Client: An aspartate sits amid nonpolar side chains at the centre of the site on my target, a stage 0 sporulation protein A homolog from Lachnospiraceae.

The target sequence is: MSDIIIAFPNPGDSKVLRSILIKNGYSIVGVVASGAKAINLCDDIDYGIVICAYQLGDMQYMELSENINESCELLLICSPNKLNEPLSENINFLPMPFKVTELVKKVGEISDKLYYERKRKKKQTERGSKNFLTIQRAKELLIKYKKMTEPQAHKYLQSSSMKNGDTIISTAKKICLLYGGKE

The starting minibinder is: PSEKEILIEELREAFEELIEYFKNEGKGLMSEEELKETVDELEEMVDDFVEYTKKTDKSLEEIKESMADFVGLLTMYINSILEQAEEEAEAQ

Predicted complex (target, then binder):
């Protein structure tokens, strides 16, 4: 469940939103009236949702969206009449008026988005690290068994990949298979 | 009275109407203690909104818009409380 920050200038509005979200099982890590404070809170959490008004005491929602940590998502709540320009694609929007069920649904959708992006990034990082190690292993084998220097092994991987129409990682895997058993 | 003070009075009148609505719909669904606790909570929300509005230098039109938005939020909160109370009563 994602951490929630409420960033509204008027504490009356903040109290209503806080009460709704708490009754629906959400944890509120901060209620702030300024974008600067919201930014600081976002830097202290791993994955968060900033629910904000159109205008805060020190900045408008657009400036807030540009300055919050990328691990946090912004949810703008305002009347559509205040929007003179299309929203950028990285800003989630809940137009007033809305039902409590719509707020809960929107927060849940953003939480799911954050969860899947975290899972995807972890998988992508793990794959990239595995590929890097495989390429390094292939270079080490070429240096050991083919008496290449490191630059020569690098060029060999590139040349072999281009000649065979293979990726560098595919070529490196083949080299690991060829020489890996010889120890 | 200033135009801003008139708007604040109109908000308080709208709040009193919402409280009456809540009490009438909440009878038989919630205990008197639960009703009182909720009314106290709602009054705190209105007081905070009004105190902020008194200090703002926003235009009267901006204040009217923010009051309409707040009343909308408050109404939705009240209705969600009543809906939950109705569901709990039906489950018994």
């Amino acid at each position: 469940m994602s951490d929630i920050i409420i960033a509204f200038p008027n504490p009356g509005d903040s109290k209503v939103l806080r009460s709704i979200l708490i009754k629906n099982g959400y944890s509120i890590v901060g209620v702030v009236a300024s974008g600067a404070k919201a930014i600081n809170l976002c830097d202290d959490i791993d994955y968060g949702i900033v629910i904000c008004a159109y205008q805060l005491g020190d900045m408008q929602y657009m400036e807030l969206s540009e300055n919050i940590n990328e691990s946090c998502e912004l949810l703008l709540i305002c009347s559509p009449n205040k929007l003179n320009e299309p929203l950028s694609e990285n800003i989630n929007f809940l137009p007033m008026p809305f039902k409590v069920t719509e707020l809960v649904k929107k927060v849940g959708e953003i939480s799911d988005k954050l969860y899947y992006e975290r899972k995807r990034k972890k998988k992508q990082t793990e794959r990239g690290s595995k590929n890097f190690l495989t390429i390094q292993r292939a270079k080490e084998l070429l240096i050991k068994y083919k008496k290449m220097t490191e630059p020569q092994a690098h060029k060999y991987l590139q040349s072999s990949s281009m000649k065979n129409g293979d990726t560098i990682i595919s070529t490196a895997k083949k080299i690991c298979l060829l020489y890996g058993g010889k120890e | 009275p200033s135009e801003k003070e008139i708007l604040i009075e109109e908000l308080r009148e709208a709040f009193e109407e919402l409280i009456e609505y809540f009490k009438n719909e909440g009878k038989g669904l919630m205990s008197e203690e639960e009703l009182k606790e909720t009314v106290d909570e709602l009054e705190e929300m209105v007081d905070d909104f009004v105190e902020y509005t008194k200090k703002t230098d926003k235009s009267l039109e901006e204040i009217k818009e923010s009051m309409a938005d707040f009343v909308g939020l408050l109404t939705m909160y009240i209705n969600s409380i009543l809906e939950q109370a109705e569901e709990e009563a039906e489950a018994q």

How do they meet?

Consultant: Every structure and outcome here is computed, with no laboratory measurement behind it. That aspartate is the target's D13, which touches binder F49 on helix 2 and F70 and L73 on helix 3. Each variant is compared with the parent, the best design so far.

Client: How would you rate Y52H+F70L for affinity?

Consultant: Strongly negative, by prediction. In the parent, Y52 on helix 2 rests against target P9, N10 and P11, while F70 covers target G12 and D13. The variant has no reliable docked position, so its contacts cannot be read, and either mutation could be responsible.

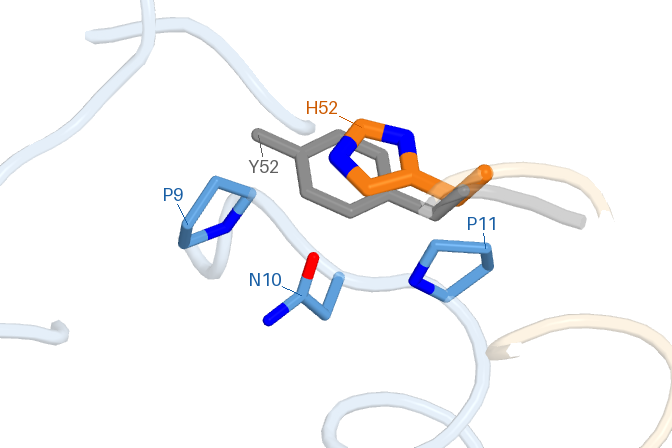
Y52H beside target P9, N10 and P11, with the old side chain gray, the new one orange and target residues blue. In every panel, a dashed line is a polar contact in that particular model; the discussion ignores those that don't recur across predictions.

Client: Is complex formation favoured or disfavoured by Y52F?

Consultant: Neither, as modelled. Phenylalanine keeps the contacts with target P9, N10 and P11. Aromatic rings sit well against prolines, and the tyrosine hydroxyl appears dispensable. The parent keeps Y52.

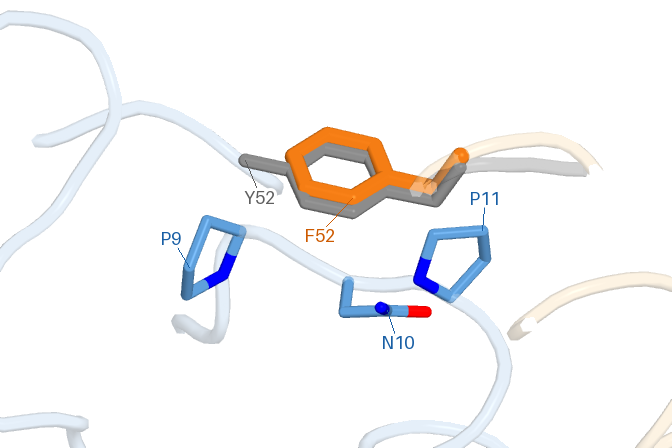
Y52F with target P9, N10 and P11.

Client: What is F49K likely to do to binding?

Consultant: It is predicted to diminish it greatly. The phenylalanine lies against target N10 and D13. Lysine still reaches N10 and forms a salt bridge with D13, but binder Y77 loses target V16. A charge pair apparently cannot replace the broad ring here.

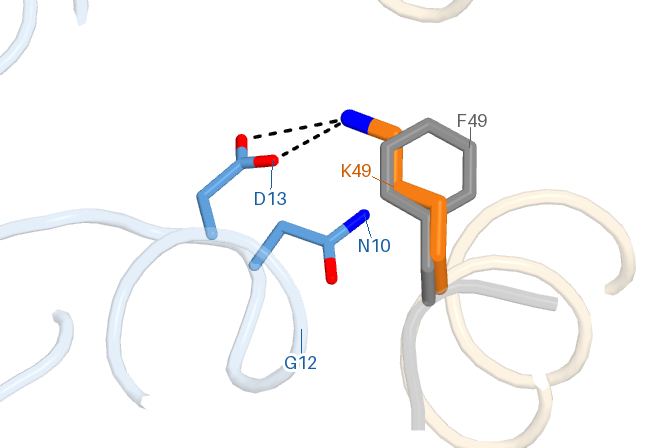
F49K near target N10, G12 and D13.

Client: How does L73V+I81N rate?

Consultant: Very negative in the prediction. Both are on helix 3, where L73 contacts target D13, M96 and F98, and I81 only grazes target K23. The variant finds no dependable binding arrangement. Shortening the central leucine is the more plausible cause, but the mutations are not separated.

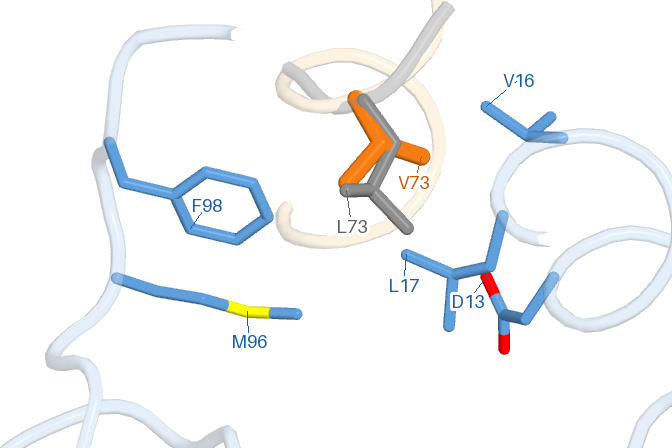
L73V among target D13, V16, L17, M96 and F98.

Client: Does E44I favour the complex?

Consultant: Formation is predicted to be unaffected. The helix 2 glutamate only brushes target K15, whereas isoleucine settles against it. That exchange seems to bring no net gain, and E44 stays.

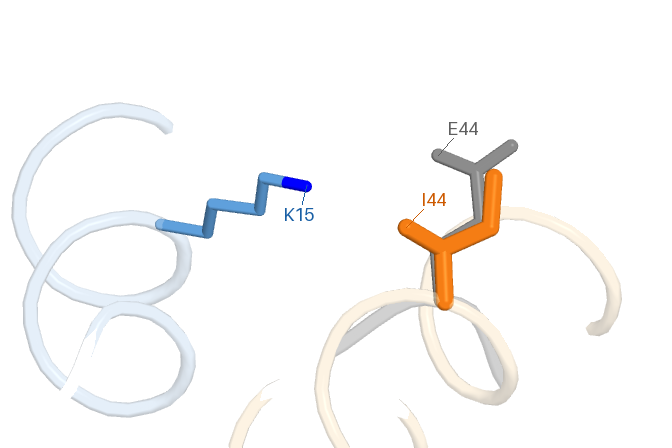
E44I next to target K15.

Client: What should F49W do to binding?

Consultant: Enhance it, the prediction says, so this becomes the parent. Tryptophan keeps target N10 but no longer makes the contact with D13. A larger ring may cover the N10 loop better, though the contacts alone do not explain the gain.

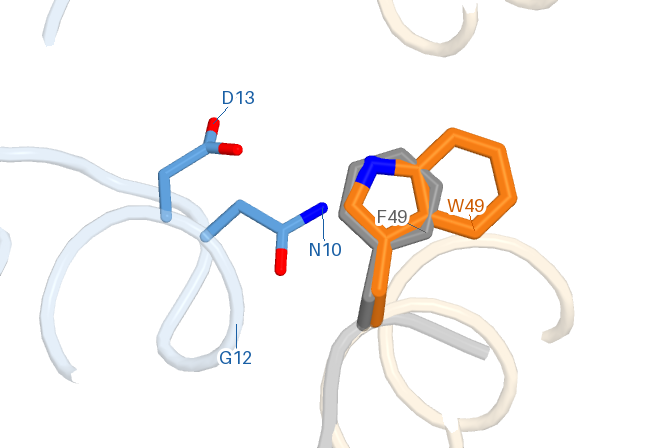
F49W near target N10, G12 and D13.

Client: Is D48S+D69F positive, negative or null for affinity?

Consultant: Positive, as computed, and both mutations carry forward. On helix 2, serine trades the salt bridge with target K15 for a hydrogen bond and stays against target P11. On helix 3, D69 pairs with target K82 and touches M96, whereas F69 nestles among target F8, D13, I77 and M96. Binder E65 takes over the K82 salt bridge, while L73 loses target F98. Filling that largely nonpolar patch is a plausible reason, though neither mutation is tested alone.

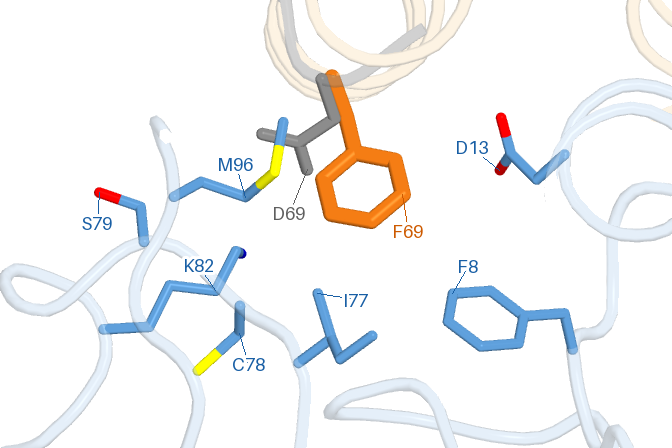
D69F amid target F8, D13, I77, K82 and M96.

Client: Is complex formation helped or hindered by E41Y+L73M?

Consultant: Hindered, in the model. Tyrosine keeps the hydrogen bond that E41, on helix 2, makes to target S19. Methionine retains the leucine's current contacts with target V16, L17 and M96 but loses D13. Binder Y77 also leaves target K23, which gains a hydrogen bond from binder Q84. Leucine's branched shape may fit better, but the tyrosine could share the blame.

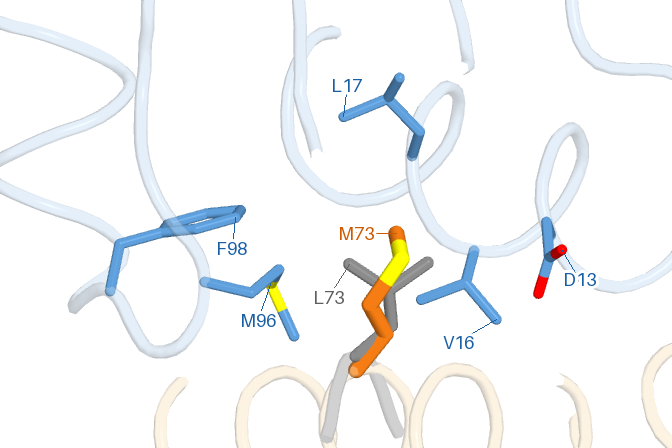
L73M with target D13, V16, L17, M96 and F98.

Client: What is F69R+L73S likely to do?

Consultant: Sharply diminish predicted binding. Arginine keeps only target M96 of the ring's partners, and serine just skims target V16. The salt bridge from binder E65 to target K82 goes, and binder F70 and Y77 lose contacts too. Together, these polar replacements probably dismantle the interface's hydrophobic centre.

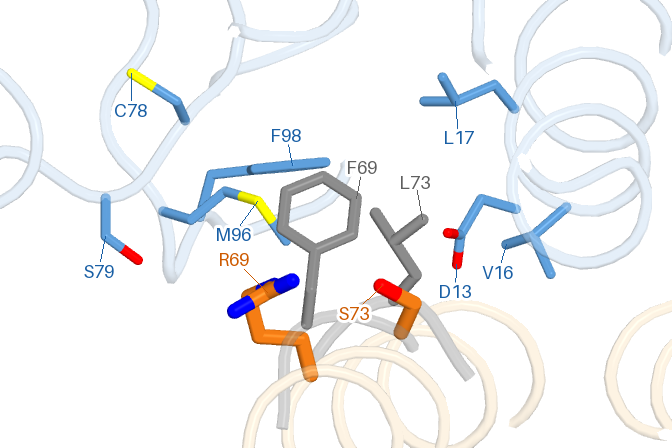
F69R+L73S near target D13, V16, L17, M96 and F98.

Client: How would you rate M45A+T53A?

Consultant: Null for predicted affinity, so the parent stands. On helix 2, M45 leans on target K15 and V16, which alanine scarcely reaches. Position 53 gives up a faint touch on target N10, and binder E44 loses the salt bridge it makes with K15 in this parent. These contacts appear to contribute little.

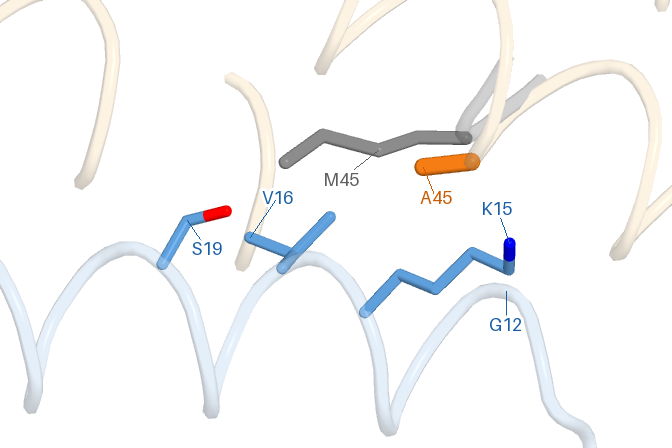
M45A facing target G12, K15, V16 and S19.

Client: Is the complex favoured or disfavoured by E41S+S80L?

Consultant: Neither, by prediction, and neither mutation is kept. Serine at 41 drops the hydrogen bond to target S19. On helix 3, S80 touches target V100, and leucine adds I20 and K23. Binder I81 and Q84 also engage K23, while L73 loses target L17. The changes could cancel, or each could matter little.

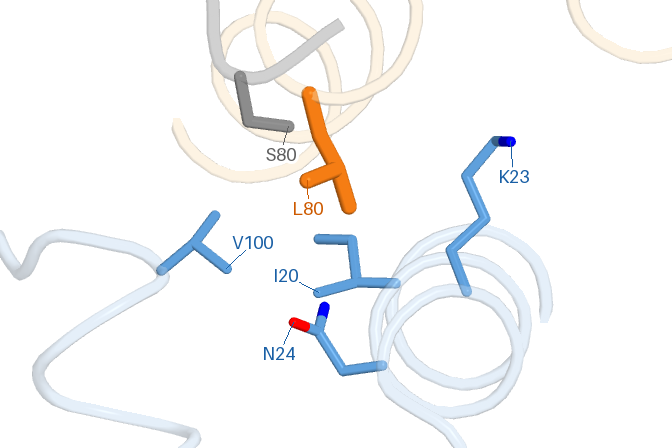
S80L with target I20, K23, N24 and V100.

Client: What would S66R+F70A do to binding?

Consultant: The expected result is a large loss. S66, on helix 3, lightly touches target N10, and arginine finds no steady partner. F70 covers target G12, D13 and V16, while alanine hardly meets D13. Binder W49 shifts from N10 toward G12 and D13, hydrogen bonding to the aspartate. Glycine leaves room for a neighbouring ring, so removing F70 probably opens a gap, although S66R may contribute.

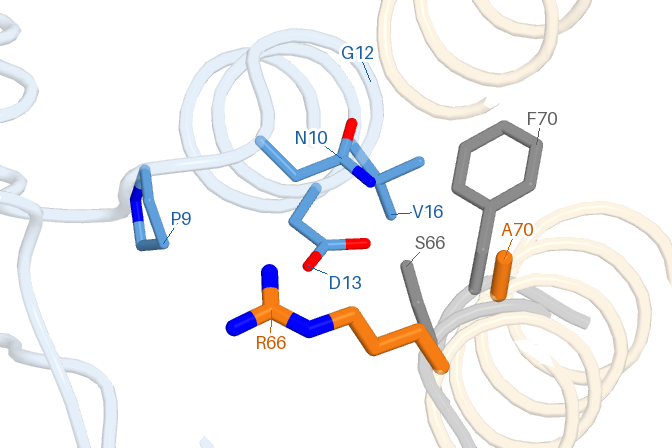
F70A+S66R around target N10, G12, D13 and V16.

Client: How does M45I+W49R rate for affinity?

Consultant: Strongly negative, as modelled. Isoleucine keeps target K15 and V16 and adds G12. Arginine keeps N10 and also adds G12, while binder F70 loses target D13 and L73 regains F98. The pair is not separated, but the echo of F49K suggests that a flexible, positive side chain is a poor substitute for a ring at 49.

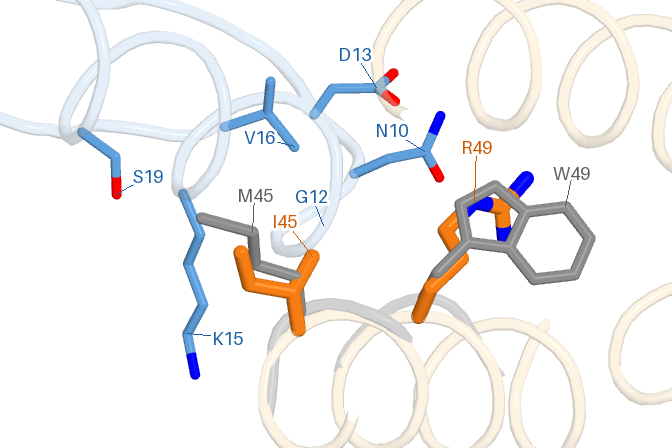
M45I+W49R near target N10, G12, D13, K15 and V16.

Client: Does T56S favour or disfavour the complex?

Consultant: The prediction shows no real effect. This binder loop position has no lasting target contact as either threonine or serine, and T56 stays.

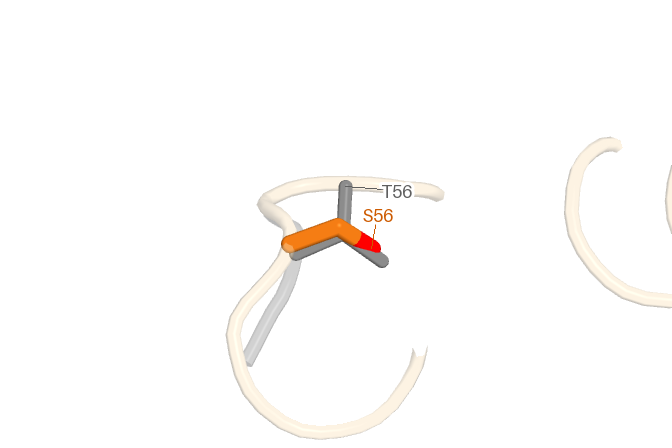
T56S, with no target residue close enough to draw.

Client: What is S80L likely to do on its own?

Consultant: Likely nothing to predicted binding, so S80 stays. Leucine again extends from target V100 to I20 and K23, with binder I81 and Q84 engaging K23. Binder M76 gains target I20 but loses K99, and L73 loses L17. More contact at this edge brings no evident benefit. The matching outcome with E41S also suggests that the S19 hydrogen bond is expendable.

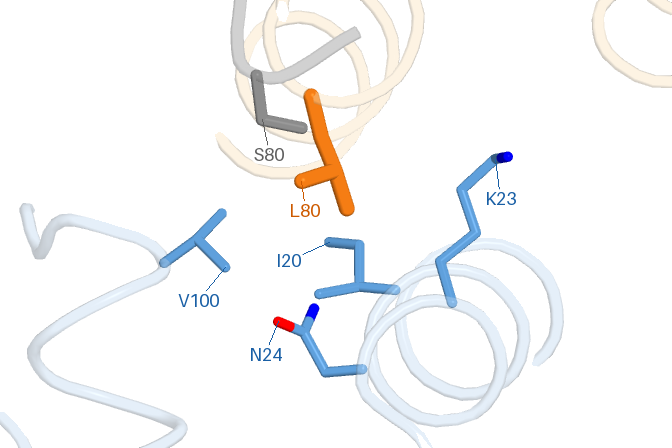
S80L alone, beside target I20, K23, N24 and V100.

Client: How would you rate M45A+M76I?

Consultant: Positive for predicted affinity, and both are kept. Alanine again loosens contact with target K15 and V16. On helix 3, M76 lies along target F98, K99 and V100, whereas isoleucine sits against M96 and F98. Binder L73 regains target F98 and I81 meets K23, though the binder loses E44's salt bridge, L73's contact with L17 and Y77's with V16. Since M45A changes little when paired with T53A, a snugger fit of I76 is the likelier explanation, but it is not tested alone.

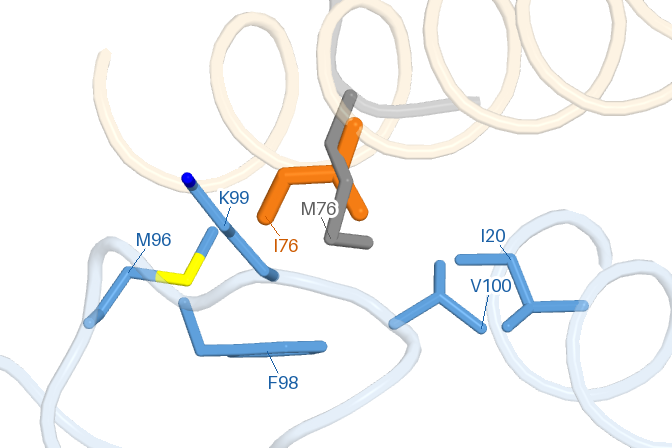
M76I with target I20, M96, F98, K99 and V100.

Client: Which design is best overall?

Consultant: The one carrying M45A+D48S+F49W+D69F+M76I. It is predicted to bind far better than the start, with a confidently modelled interface.

Its sequence is: PSEKEILIEELREAFEELIEYFKNEGKGLMSEEELKETVDELEEAVDSWVEYTKKTDKSLEEIKESMAFFVGLLTIYINSILEQAEEEAEAQ

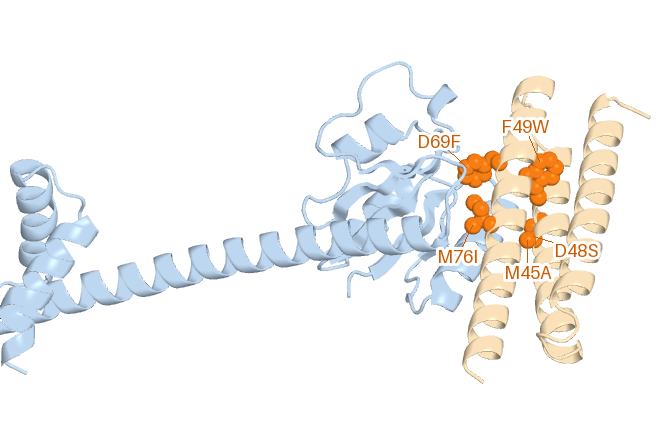
The final complex, with the target pale blue, the binder pale orange and side chains that differ from the start as orange spheres.

Client: So what does this target want from a binder?

Consultant: The predictions favour a hydrophobic, largely aromatic face around target D13. On helix 2, that means a ring at 49 against target N10, preferably tryptophan, and tyrosine or phenylalanine at 52 against P9 and P11. On helix 3, they favour F69 by target F8, I77 and M96, F70 over G12 and V16, and L73 and I76 against M96 and F98, although that evidence comes from paired mutations.

Around this centre, the best design has S48 hydrogen bonding to target K15, E65 pairing with K82, and Y77 against S19, I20 and K23. Binder positions 41, 44, 45, 53, 56 and 80 look tolerant. The predictions argue against a positive charge at 49, even one that pairs with D13, and against small or polar replacements for F69, F70 and L73.